# Fitting a nanobody to human carboxypeptidase Z

This site on human carboxypeptidase Z (CPZ) mixes greasy side chains with acidic and polar ones across helices and loops. A binder must cover the nonpolar surface while leaving polar groups either wet or paired with a partner.

Target sequence: NPAGECHRPPAADSATCVDLQLRTCSDAAYNHTTFPNLLQHRSWEVVEASSEYILLSVLHQLLEGQCNPDLRLLGCAVLAPRCEGGWVRRPCRHICEGLREVCQPAFDAIDMAWPYFLDCHRYFTREDEGCYDP

Starting nanobody: QVQLQESGGGLVQPGGSLRLSCAASGFTFDSYAMNWVRQAPGEGREWVSSISSSGGRTWYADSVKGRFTIARDNVKNTLYLLMDSLKSDDTAVYYCAKPYERGYWMPFDYWGQGTQVTVSS

Here is the predicted structure of the unmutated complex.
Amino acid sequence: NPAGECHRPPAADSATCVDLQLRTCSDAAYNHTTFPNLLQHRSWEVVEASSEYILLSVLHQLLEGQCNPDLRLLGCAVLAPRCEGGWVRRPCRHICEGLREVCQPAFDAIDMAWPYFLDCHRYFTREDEGCYDP
Amino acid sequence: QVQLQESGGGLVQPGGSLRLSCAASGFTFDSYAMNWVRQAPGEGREWVSSISSSGGRTWYADSVKGRFTIARDNVKNTLYLLMDSLKSDDTAVYYCAKPYERGYWMPFDYWGQGTQVTVSS
């Protein structure tokens, strides 16, 4: 267990890694996640009913294929964060920031703001804190 | 206060057609993109279609492309969904939905009561 990847979380409370079960995220590079997710959803039923998941599942159609799959996988890292050995890994902030820069013209073309649940400073961590590249 | 009231649902045979309406009040209708979302029994919510505030752009889920048409009347503050070639898989409660802010036109912060569409032989 790479201890440097955990930001002093209790070893017991979030130890349960579960199978990733979101169809929109089936091609993620990892197979396990945990609840609550980074948006504090507590079950697949809550996630699948959420506006965040619904938007994420259709973003590629709204953007006419632009930024797919990277943008979708970025959102998957928020809704179904990587769980390894009982620890949650947060996605890297610089990946979010780079993708926002590249994708912003596609959002501008349809007059859509960058999604609030992909806020690069709220949900994504720095490299020196043990993040991963989704 | 924001109010959305769907109507036009009903029982129809496969291959049939229905037109759904959503009467909107309590906000500046022509400033917001609008959405249709549906929910089948025991299933999560499924996005169906979106239309830009002016009506100049439309989007459709792959499952309904070519069969459904979204439209809006910004004079009457009414959103429409014209459904043709209906299939049993289209059975669901249909909701119109308004985003909270103009730039977040996919977050579904305000929903109507829904209207039931049942497609059965």

All structures and outcomes here are computed predictions, unverified by experiment. Numbering runs sequentially along each chain rather than by an antibody scheme, and residues are the nanobody's unless marked as the target's. Each candidate is compared with the parent sequence, the best design so far.

## Candidate 1

Is the N35->S, G103->N variant a poorer binder than the parent sequence?

Result: No, it is predicted to be equivalent, and the parent sequence stays. In CDR1, N35 has no steady contact, while G103 in CDR3 makes a backbone hydrogen bond with target A113. The variant cannot be placed reliably, so that bond's fate is unknown.

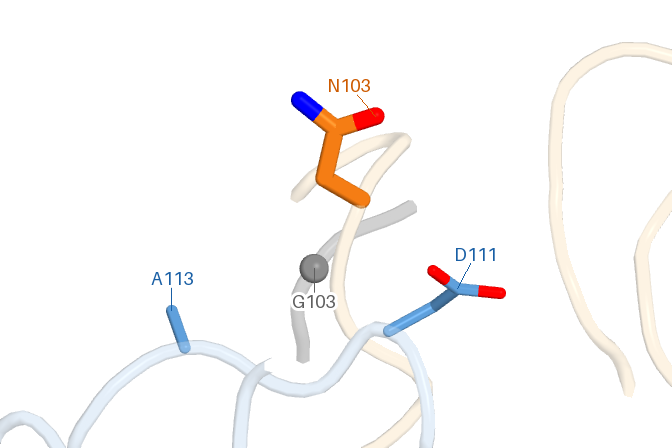
G103->N beside target D111 and A113, with the old side chain gray, the new one orange and target residues blue. Each close-up shows one of several predicted models, with close polar atoms joined by dashes; the text counts only contacts that most of the models share.

## Candidate 2

Could you check whether A33->G, S52->N and M106->W give CPZ a stronger partner?

Result: Yes, a far stronger predicted partner, and all three mutations carry forward. In CDR3, M106 meets only target L55, whereas tryptophan also reaches target M112, P115, Y116 and F117. Positions 33 and 52 make no lasting contact, so covering this hydrophobic patch is the likeliest explanation, though no mutation is tested alone.

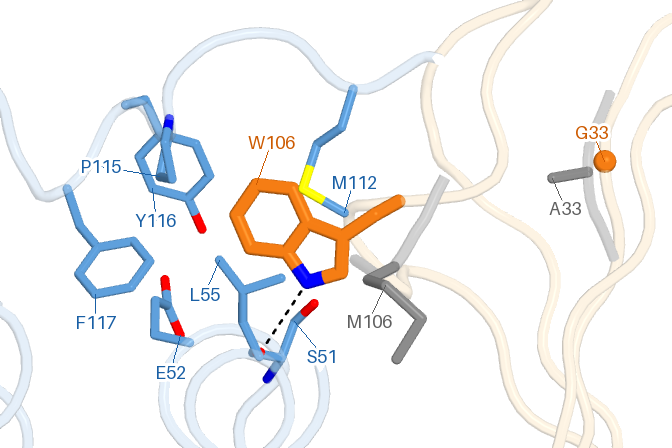
M106->W and A33->G, with target L55, M112, P115, Y116 and F117.

## Candidate 3

Does the N35->S, N52->S, E101->S, W106->F, F108->Y variant retain, exceed or fall short of the parent sequence's binding?

Result: It exceeds it in the prediction and becomes the parent sequence. F106 keeps target L55, M112 and F117, trading target P115 and Y116 for I54. Y108 preserves phenylalanine's contacts, S52 grazes target D111, and positions 35 and 101 stay off the interface. Elsewhere, Y100 meets target Y116 and W105 gains a backbone hydrogen bond with target D111. The credit cannot be divided.

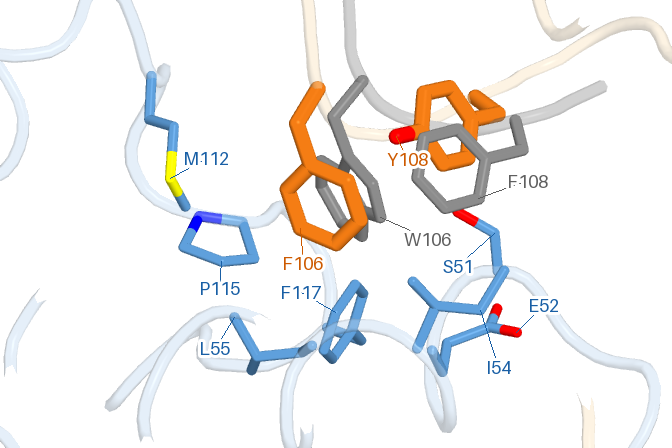
W106->F and F108->Y, with target S51, I54, L55, M112 and F117.

## Candidate 4

Do S52->N and W59->M improve binding?

Result: No, predicted binding is far worse, and both are dropped. In CDR2, W59 lies against target L62, I110 and D111, but methionine keeps only the leucine. Position 52 also loses its light touch on target D111. A flexible chain probably cannot replace the broad ring.

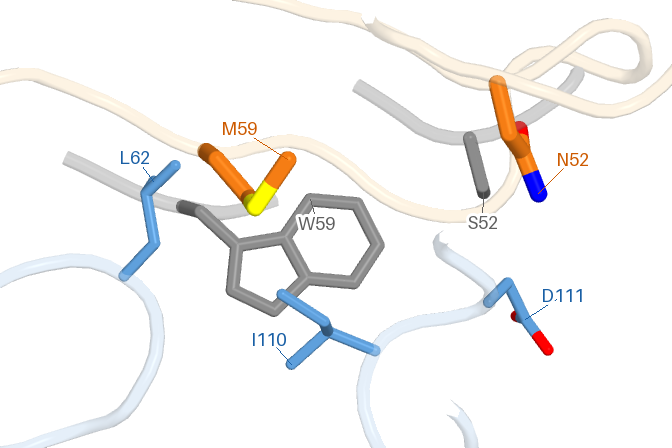
W59->M and S52->N, with target L62, I110 and D111.

## Candidate 5

How would binding shift with S101->R, R102->K and Y108->F?

Result: It is expected to weaken, so the parent sequence stands. Within CDR3, R101 brushes target A113, K102 finds no partner, and F108 keeps tyrosine's contacts with target S51 and I54. Framework residues V37, R45 and W47 lose contacts while others form, leaving no clear cause.

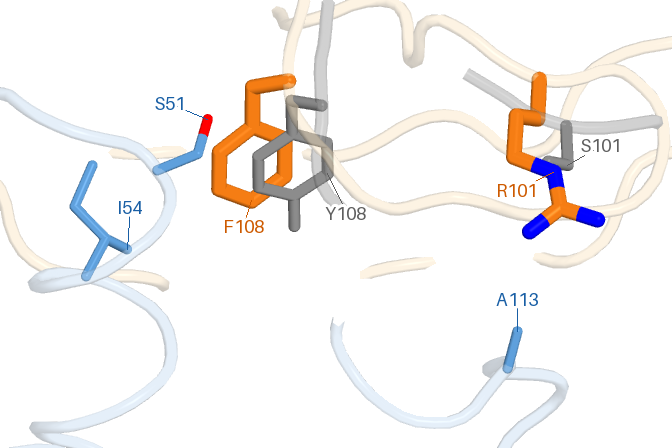
Y108->F and S101->R, with target S51, I54 and A113.

## Candidate 6

Is the F106->W, Y108->L variant a poorer binder?

Result: Yes, poorer as modelled, and it is set aside. W106 spreads over more of the hydrophobic patch and hydrogen-bonds to target S51. L108 keeps its backbone bond to that serine but no longer presses against it or target I54. Losing the ring at 108 may outweigh the added contact at 106.

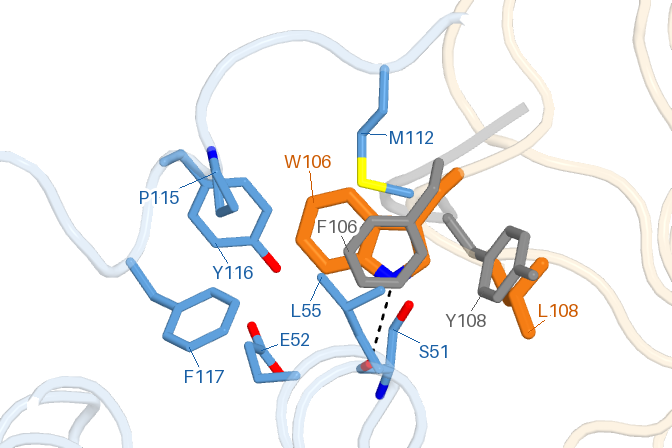
F106->W and Y108->L, with target S51, L55, M112, Y116 and F117.

## Candidate 7

Could you check whether S52->N, S53->P and Y108->F make a stronger partner?

Result: No, a weaker one is predicted, and none is kept. In CDR2, N52 grazes target D111 as serine does, and position 53 stays out of contact. F108 loses target I54 and the backbone bond to target S51, which it now only skims. That looser fit may explain the decline.

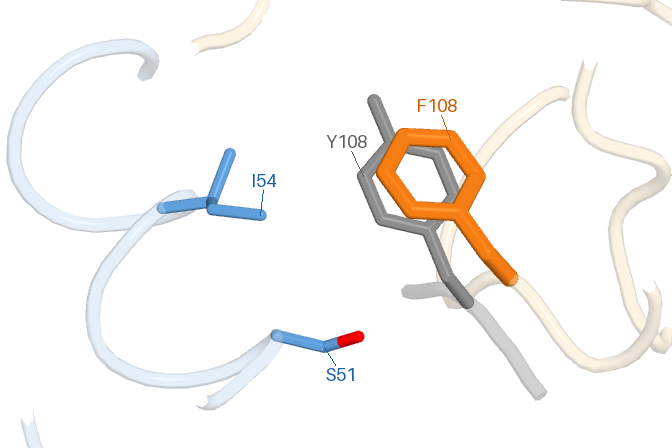
Y108->F, with target S51 and I54.

## Candidate 8

Does the R102->K, Y108->W variant retain, exceed or fall short of the parent sequence's binding?

Result: It slightly exceeds it in the prediction, and both mutations carry forward. W108 rests on target S51 and I54 without the backbone bond, and position 102 remains unengaged. F106 gains target S51 and Y116, perhaps offsetting contacts lost by V37 and R45.

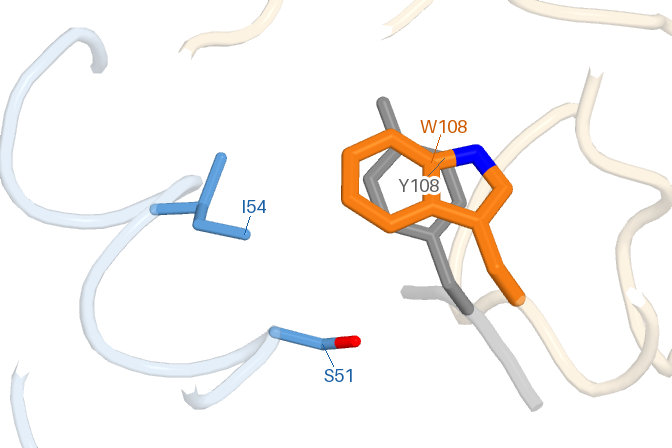
Y108->W, with target S51 and I54.

## Candidate 9

Do G33->S, S52->N and S53->P improve binding?

Result: No, the computed effect is roughly neutral, and the parent sequence stays. Positions 33 and 53 have no steady contact before or after, and either residue at 52 merely brushes target D111.

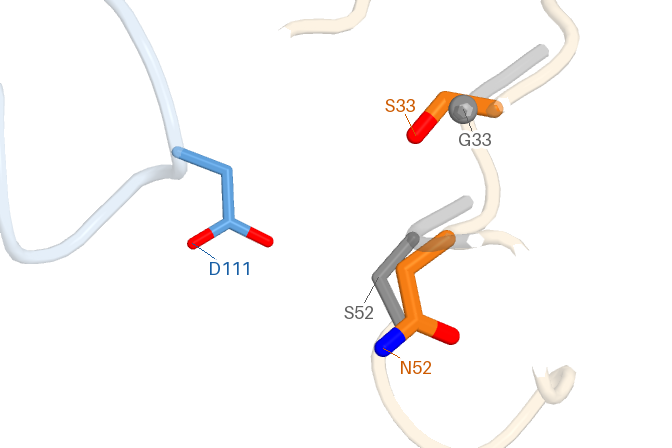
S52->N and G33->S, with target D111.

## Candidate 10

How would binding shift if the nanobody took on W59->L and W108->F?

Result: It is predicted to weaken greatly, so both are dropped. L59 gives up target I110 and D111 and scarcely reaches target L62. F108 regains the backbone bond to target S51 but loses target I54. Both side chains shrink, and reduced surface coverage is the likely cost.

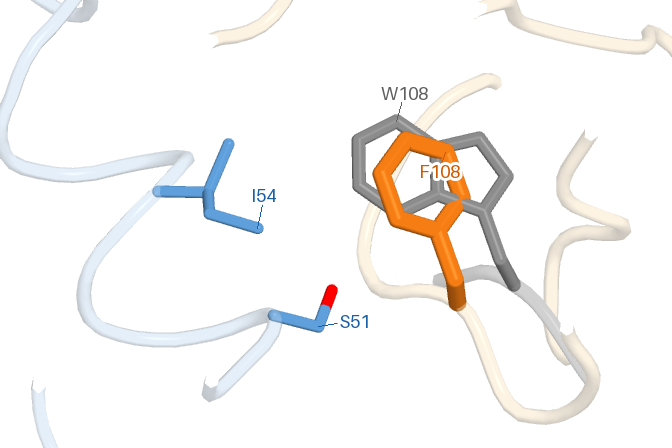
W108->F, with target S51 and I54.

## Candidate 11

Is the R57->K, P107->I variant a poorer binder?

Result: Yes, far poorer in the prediction, and it is discarded. In CDR2, K57 keeps arginine's hydrogen bond to the backbone of target A109 but loses the salt bridge with target D111. I107 retains target Y116 and adds target S51, and the nanobody shifts position. Either the lost charge pair or the loss of proline's rigidity in CDR3 could be responsible.

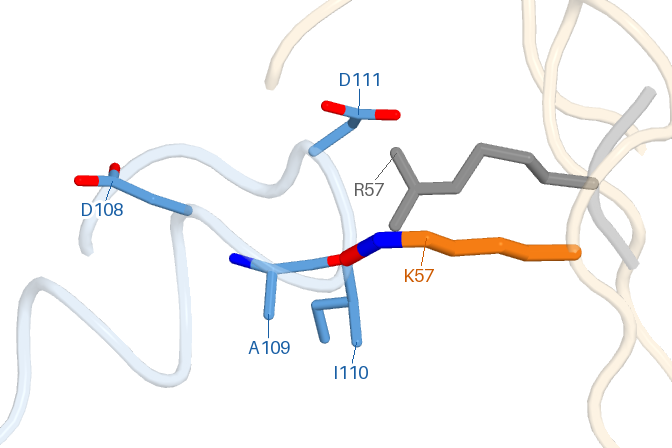
R57->K, with target D108, A109, I110 and D111.

## Candidate 12

Could you check whether S31->D and Y100->H give CPZ a stronger partner?

Result: Yes, a slightly stronger one as modelled, and it becomes the parent sequence. Neither position 31 in CDR1 nor 100 in CDR3 holds a steady contact before or after, so contacts do not explain the gain.

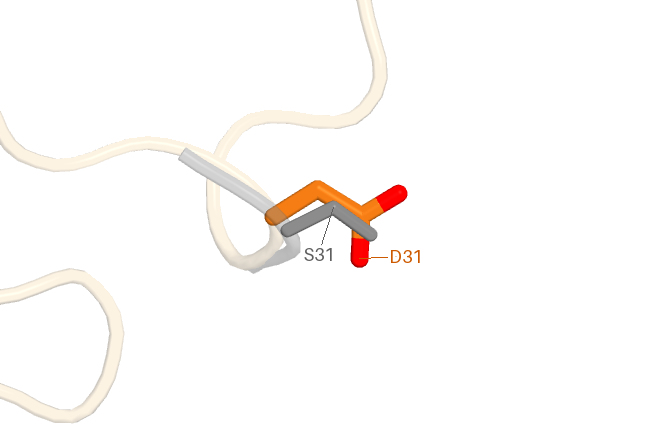
S31->D, with no target residue near enough to draw.

## Candidate 13

Does the D31->S, H100->K variant retain, exceed or fall short of the parent sequence's binding?

Result: Its predicted binding falls short, so D31 and H100 remain. Neither position engages CPZ in either form, but F106 loses target Y116, suggesting an indirect effect.

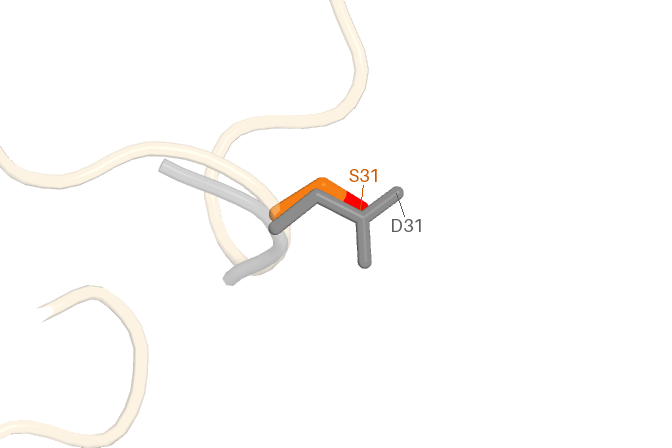
D31->S, with no target residue near enough to draw.

## Candidate 14

Does F106->Y improve binding?

Result: No, it makes predicted binding far worse, and F106 stays. Tyrosine keeps target S51, L55 and M112 and hydrogen-bonds to the serine's backbone, but loses target Y116 and F117. Accommodating the hydroxyl probably draws the ring away from these aromatic partners.

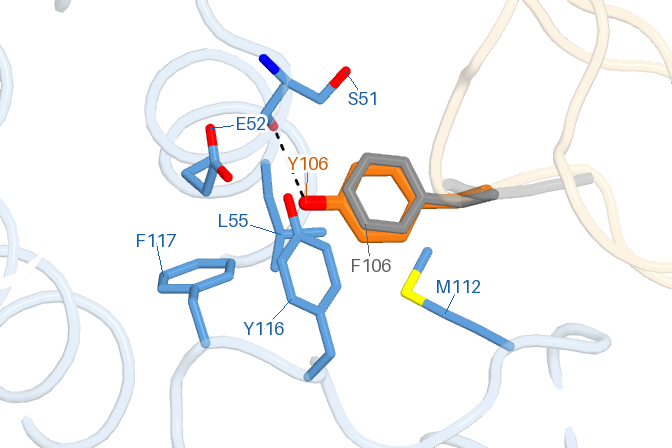
F106->Y, with target S51, L55, M112, Y116 and F117.

## What does CPZ want from a binder?

The best design is candidate 12, predicted to bind far better than the starting nanobody.

Final sequence: QVQLQESGGGLVQPGGSLRLSCAASGFTFDDYGMSWVRQAPGEGREWVSSISSSGGRTWYADSVKGRFTIARDNVKNTLYLLMDSLKSDDTAVYYCAKPHSKGYWFPWDYWGQGTQVTVSS

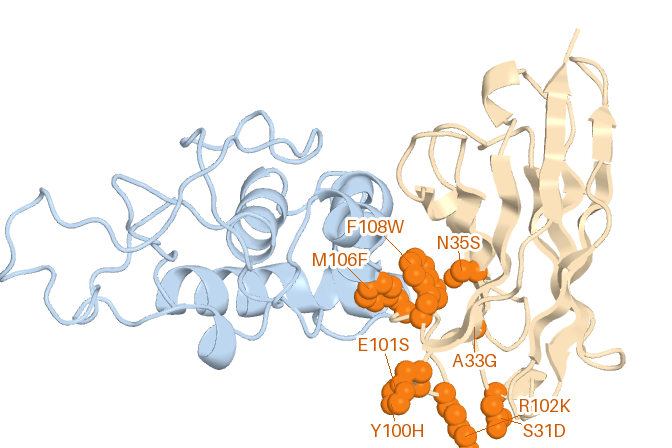
The final complex, with the target pale blue, the binder pale orange and side chains that differ from the start as orange spheres.

The predictions favor a broad aromatic face. Position 106 suits phenylalanine or tryptophan against target L55, M112 and F117. Position 108 suits tryptophan or tyrosine against target S51 and I54. In CDR2, the favored residues are W59, covering target I110 and D111, and R57, pairing with that aspartate. W47, Y104, W105 and P107 extend the contact surface.

The predictions most directly disfavor tyrosine at 106, the only mutation tested alone. Combined mutations also argue against nonaromatic residues at 59, leucine or phenylalanine at 108, and replacing R57 and P107 together. They favor preserving aromatic packing over trading it for an extra hydrogen bond.